Redesigning an antibody against a pentapeptide repeat protein

The starting design is an antibody Fv with no reliably predicted position on its target, a pentapeptide repeat-containing protein from Sphingomonas sp. ID1715 (possibly one domain of it). All structures and binding effects here are computed, and none is measured.

Target: MALALGGKAARDEWSASRQGWITNGEPRVELESLAFSGEDLRGFDFSRCRFNHCEFKSCDLRDVDFSQSIFRDCDLSGSNIKGASFYLADLAHDKNVLVGLRFDQTTNMELN

Starting design: VH: EVQLVESGGGLIQPGGSLRLSCAASGLTLSDYDMSWVRQAPGKGLEWVSVIYTDGDTDYADSVKGRFTISRDNSKNTLYLQMNSLRAEDTAVYYCARFHDEDYSWGQGTLVTVSS VL: DIQMTQSPSSLSASVGDRVTITCQASQDIYNYLNWYQQKPGKAPKLLIYDADKLQTGVPSRFSGSGSGTDFTFTISSLQPEDIATYYCQQGFLSEMTFGQGTRLEIK

HC and LC mark the antibody's heavy and light chains, each numbered sequentially; residues without a chain label are the target's. Each mutant is compared with the parent, the best design so far.

Problem 1. What follows from HC F98A and E101G (CDR-H3) with LC Y30S (CDR-L1) and S94M (CDR-L3)?

Solution. Predicted affinity decreases. Two aromatic rings are removed, but neither design has a dependable pose, so contacts cannot explain the result.

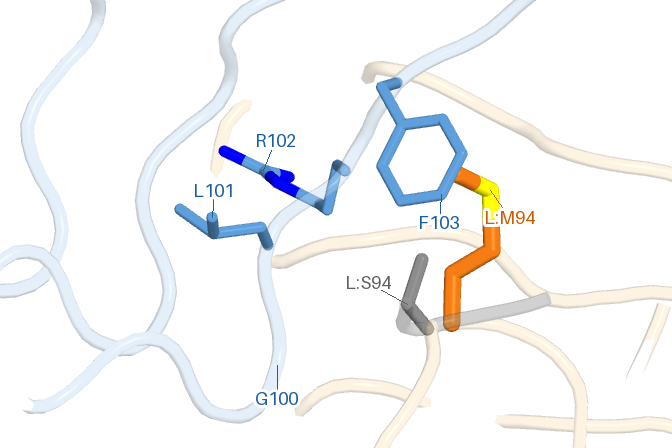
LC S94M near target Gly100 to Phe103, with old side chains gray, new ones orange and target residues blue. Here and below, any dashes link polar atoms that lie close in one sampled model; the discussion ignores those that don't recur across predictions.

Problem 2. How do HC Y52R and D54F (CDR-H2) fare with LC G91W and F92L (CDR-L3)?

Solution. The mutant underperforms in silico. Its placement is also uncertain, leaving no replacement identifiable as the cause.

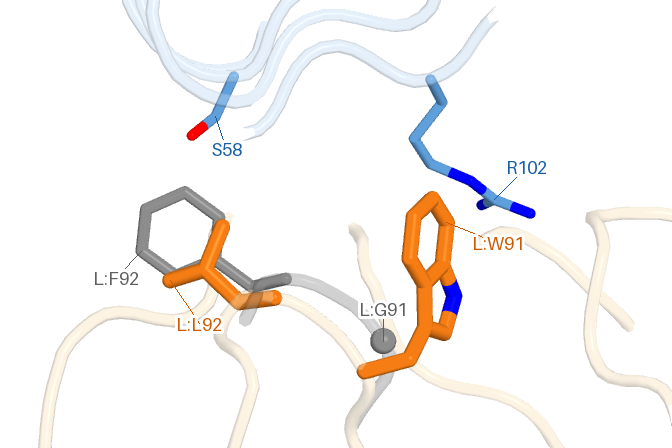
LC F92L and G91W with target Ser58 and Arg102, the parent laid onto the mutant's pose.

Problem 3. What about HC E101S with LC Y30F and G91V?

Solution. Predicted affinity increases greatly, and this becomes the parent. A defined pose emerges: LC Phe30 rests against Leu91, Leu98 and Leu111, a greasy patch that plausibly suits a ring without a hydroxyl. LC Val91 packs against Val99 and forms a backbone hydrogen bond with Gly100, while HC Ser101 only grazes Val99. The replacements' separate contributions are unknown.

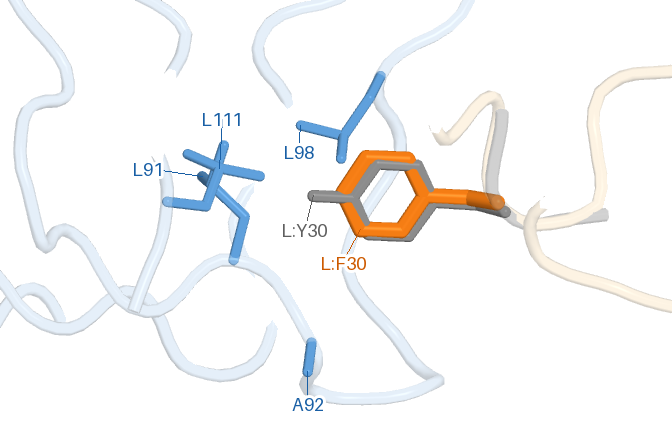
LC Y30F beside target Leu91, Ala92, Leu98 and Leu111.

Problem 4. What does LC L93M do in CDR-L3?

Solution. It outperforms the parent in silico by a wide margin and is carried forward. Both side chains contact Phe103, but the neighbors gain: LC Phe92 now reaches Phe103, and LC Ser94 meets Gly100 and Arg102. Flexible, unbranched methionine may let the whole loop settle closer.

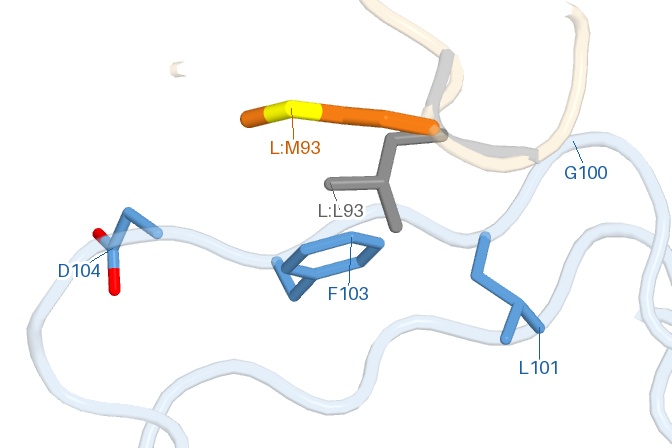
LC L93M near target Gly100, Leu101, Phe103 and Asp104.

Problem 5. How does the adjacent LC S94H compare?

Solution. Predicted affinity decreases. Histidine preserves serine's hydrogen bonds to the Leu101 backbone and its contact with Arg102, but loses touch with Gly100. A small side chain probably fits better here.

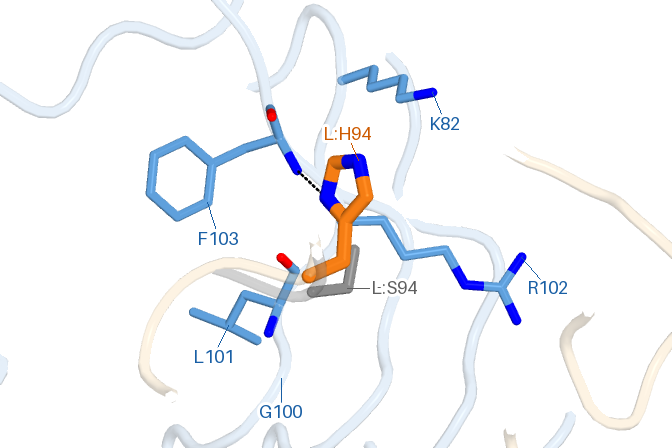
LC S94H with target Lys82 and Gly100 to Phe103.

Problem 6. What is the effect of LC F92I?

Solution. This mutant underperforms in silico. LC Phe92 spans Leu98, Leu101, Phe103 and Met109, whereas isoleucine reaches only Leu98 and Phe103, and LC Ser94 slips off Arg102. Backbone hydrogen bonds to Gly100 and Leu101 survive, suggesting that the ring's breadth is what is missed.

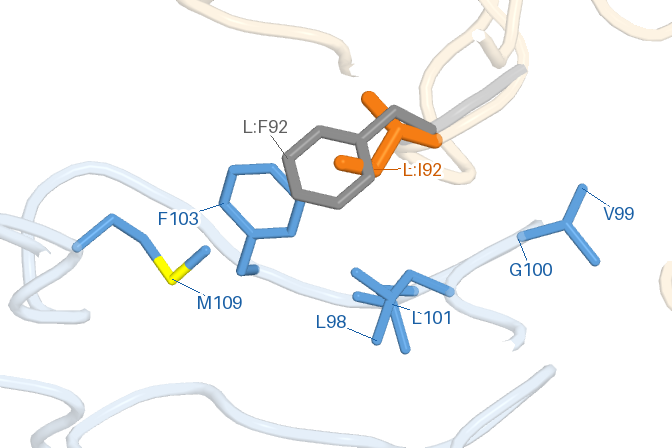
LC F92I among target Leu98, Leu101, Phe103 and Met109.

Problem 7. What happens with HC D54G in CDR-H2?

Solution. Predicted affinity is essentially unchanged, and the parent stays. HC Asp54's salt bridge to Arg102 disappears, but HC Asp56 forms one instead, perhaps compensating. Also lost, at little apparent cost, are the HC Asp58 bridge to Lys82 and the contacts of LC Val91 with Val99 and LC Phe92 with Met109.

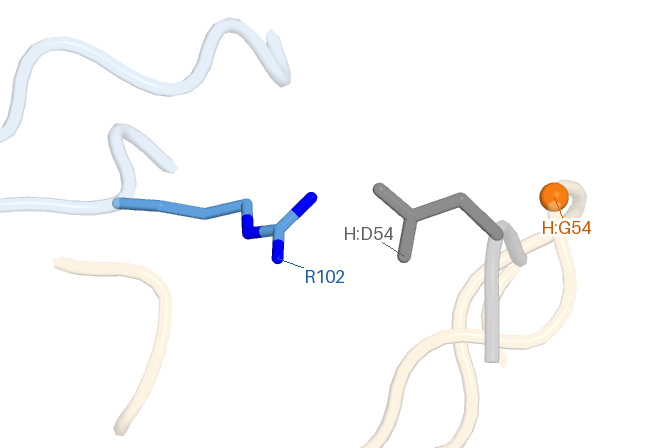
HC D54G beside target Arg102.

Problem 8. How does LC F92P fare?

Solution. Predicted affinity decreases sharply, and the pose becomes unreliable. Proline lacks both the aromatic ring and a backbone NH, so it probably disrupts the hydrophobic packing and the pairing with Gly100 and Leu101 together.

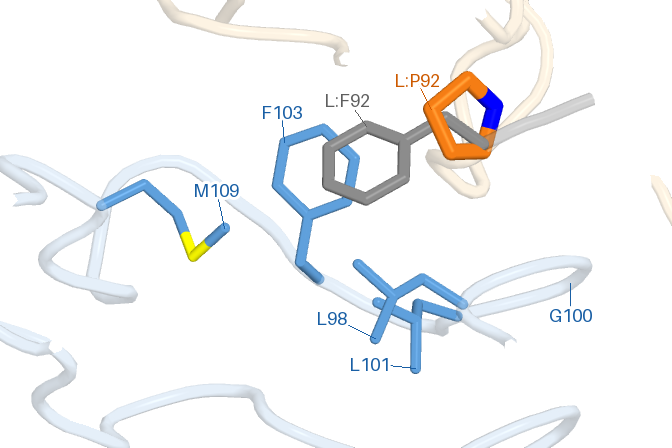
LC F92P near target Leu98, Gly100, Leu101, Phe103 and Met109.

Problem 9. What results from HC D54Y with LC Y32D (CDR-L1) and M93Y?

Solution. The mutant heavily underperforms in silico and has no settled pose. In the parent, LC Tyr32 hydrogen-bonds to the Asn96 and Leu98 backbones and lies against Leu98 and Val99, where short, charged aspartate seems ill suited. The residues contacting Arg102 and Phe103 change too, so the cause is not isolated.

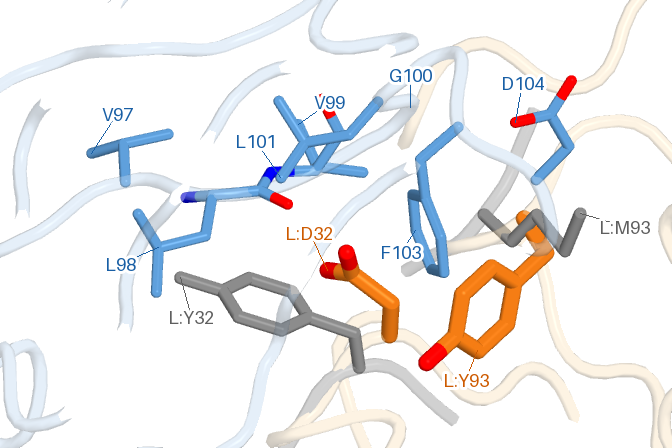
LC Y32D and M93Y with target Val97 to Leu101, Phe103 and Asp104, the mutant laid onto the parent's pose.

Problem 10. What comes of HC F98L, H99Q and D102K (CDR-H3) with LC D52S (CDR-L2)?

Solution. Predicted affinity increases, and all four pass into the new parent. HC Phe98 lay against Gly100; leucine instead meets Val99, a natural aliphatic partner, while LC Val91 loses that contact. HC Asp56 gains a salt bridge to Arg102. The other three positions make no lasting target contact before or after, and no single replacement can be credited.

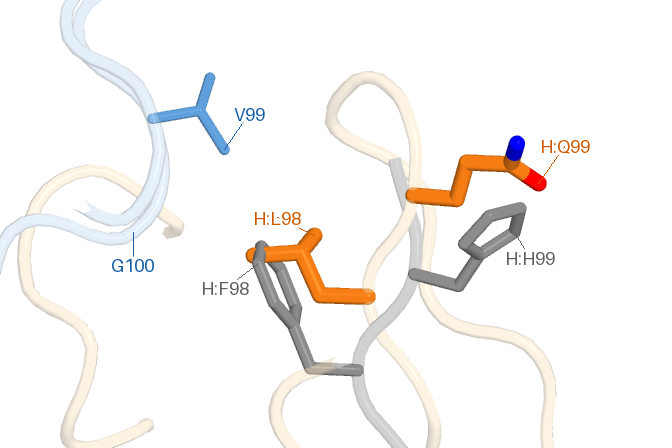
HC F98L and H99Q near target Val99 and Gly100.

Problem 11. What does HC Y52V do in CDR-H2?

Solution. It underperforms in silico. Valine still touches Arg102, but LC Ser94 loses a hydrogen bond to the Leu101 backbone. Tyrosine's flat ring may support the arginine and its surroundings better.

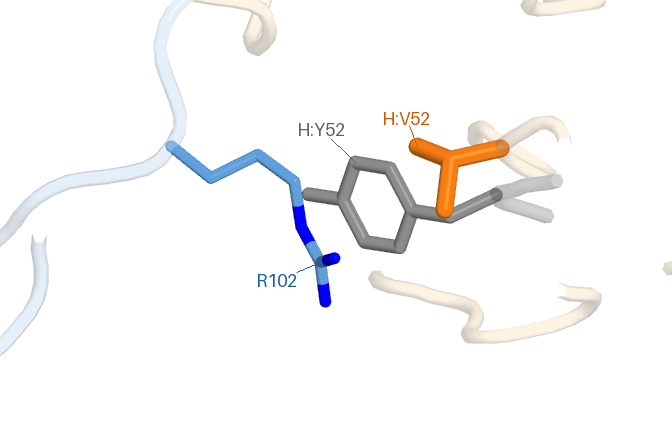
HC Y52V beside target Arg102.

Problem 12. How do HC D56E and LC F30L, Y32N and F92G perform together?

Solution. Predicted affinity decreases steeply, with no trustworthy pose. Glutamate retains the charge that paired with Arg102, but all three rings surrounding Leu98 are gone, the likelier source of the loss.

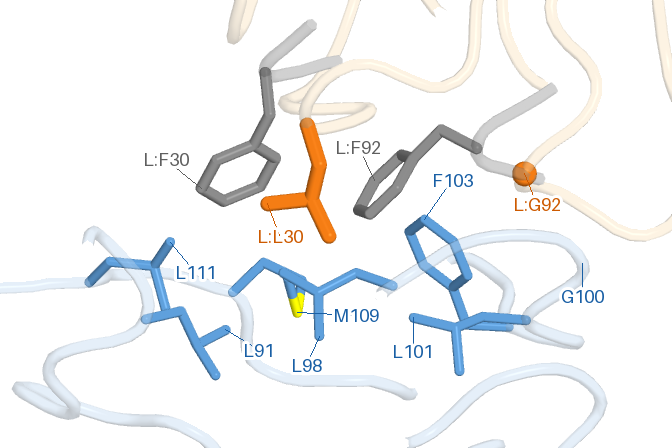
LC F92G and F30L near target Leu91, Leu98, Leu101, Phe103 and Leu111.

Problem 13. What about HC D54V and S101Y with LC F92K?

Solution. This combination underperforms in silico by a large margin. HC Tyr101 adds packing against Val97 and Val99, but HC Val54 gives up the Arg102 bridge and merely brushes Gly38 and Ser58. LC Lys92 keeps its backbone bonds and Phe103 contact but loses Leu98 and Leu101; its charge probably suits this oily surface poorly. HC Leu98 also leaves Val99, LC Phe30 leaves Leu91, and LC Ser94 drops a hydrogen bond.

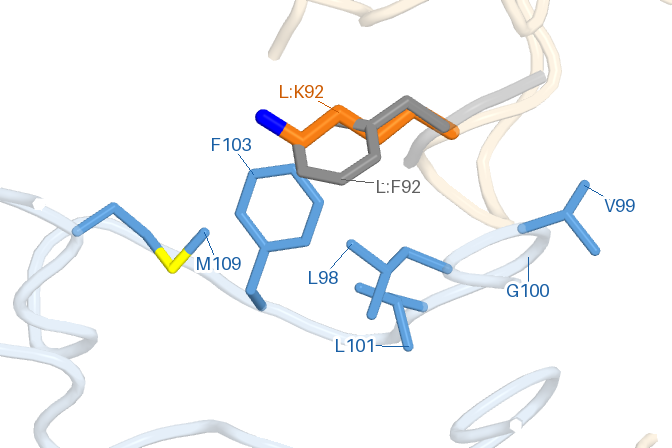
LC F92K among target Leu98 to Leu101, Phe103 and Met109.

Problem 14. What is the effect of LC N31K in CDR-L1?

Solution. Predicted affinity holds about level, so the parent is retained. Asparagine has no persistent contact, while lysine hydrogen-bonds to the Asp94 backbone. That bond may barely repay the cost of restraining a long side chain.

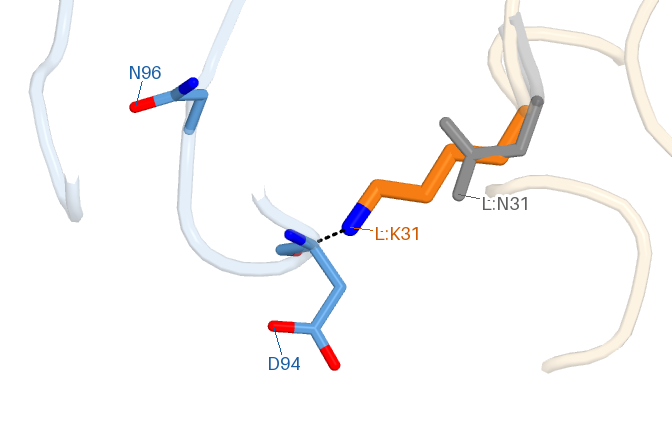
LC N31K near target Asp94 and Asn96.

Problem 15. How does HC Y52T fare with LC F30R and Y32F?

Solution. Predicted affinity decreases greatly. HC Thr52 keeps its Arg102 contact and adds a hydrogen bond to it. LC Arg30 trades packing against three leucines for a hydrogen bond to the Leu91 backbone. LC Phe32 covers Val97, Leu98 and Val99 but, lacking the hydroxyl, loses the bonds to Asn96 and Leu98. Together, the new contacts apparently fail to offset the lost ones.

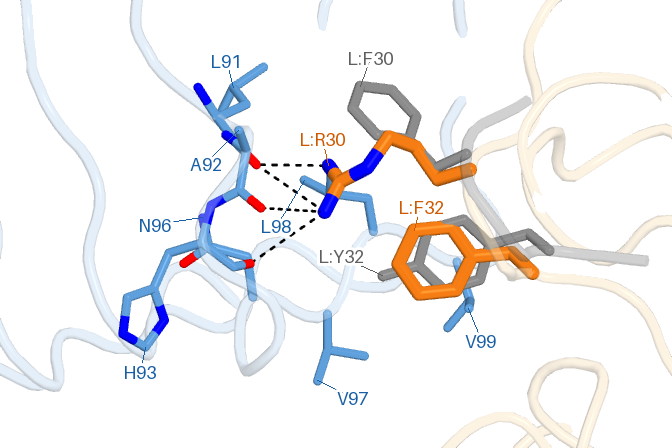
LC Y32F and F30R near target Leu91 to His93 and Asn96 to Val99.

Problem 16. What follows from HC D54Y and D56W with LC F30K and F92L?

Solution. The mutant severely underperforms in silico, and its placement is uncertain. Both acidic partners of Arg102 vanish, along with two rings on the hydrophobic patch; any of these losses could contribute.

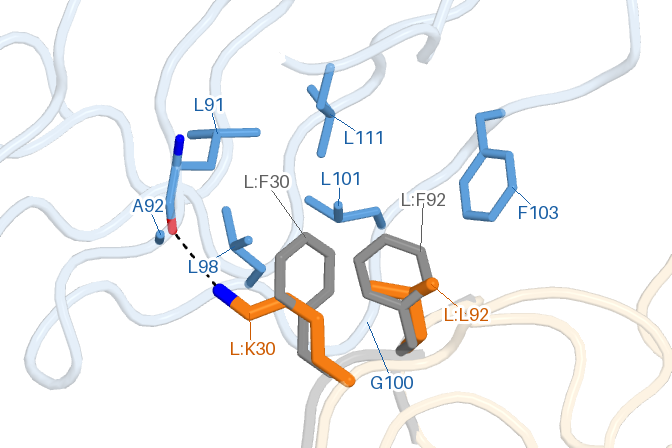
LC F92L and F30K near target Leu91, Leu98, Leu101, Phe103 and Leu111.

The best design is the mutant from Problem 10, carrying HC F98L, H99Q, E101S and D102K and LC Y30F, D52S, G91V and L93M. Its interface is confidently modelled, and its predicted affinity far exceeds the starting design's.

Final design: VH: EVQLVESGGGLIQPGGSLRLSCAASGLTLSDYDMSWVRQAPGKGLEWVSVIYTDGDTDYADSVKGRFTISRDNSKNTLYLQMNSLRAEDTAVYYCARLQDSKYSWGQGTLVTVSS VL: DIQMTQSPSSLSASVGDRVTITCQASQDIFNYLNWYQQKPGKAPKLLIYDASKLQTGVPSRFSGSGSGTDFTFTISSLQPEDIATYYCQQVFMSEMTFGQGTRLEIK

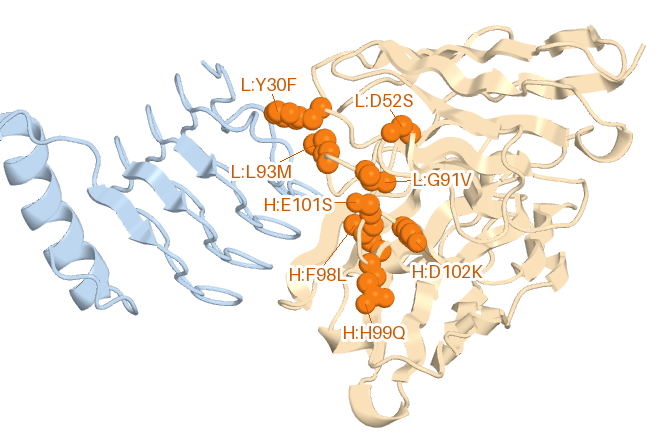
The whole final complex, with the target pale blue, the antibody pale orange and changed side chains as orange spheres.

For this target, the predictions favor covering its hydrophobic loops while pairing with their backbone. LC Phe30 covers Leu91, Leu98 and Leu111, LC Phe92 covers Leu98, Leu101 and Phe103, and LC Tyr32 adds both a ring and a hydrogen-bonding hydroxyl. LC 91, 92 and 94 bond to the Gly100 and Leu101 backbone, with flexible methionine preferred at LC 93 and small serine at LC 94. HC Leu98 supplies an aliphatic contact with Val99. Arg102 is best served by HC Tyr52 and a nearby aspartate at HC 54 or 56.

The predictions disfavor proline or a smaller side chain at LC 92, histidine at LC 94 and valine at HC 52. Charges at LC 30, 32 or 92 also look unfavorable, though these appear only alongside other replacements.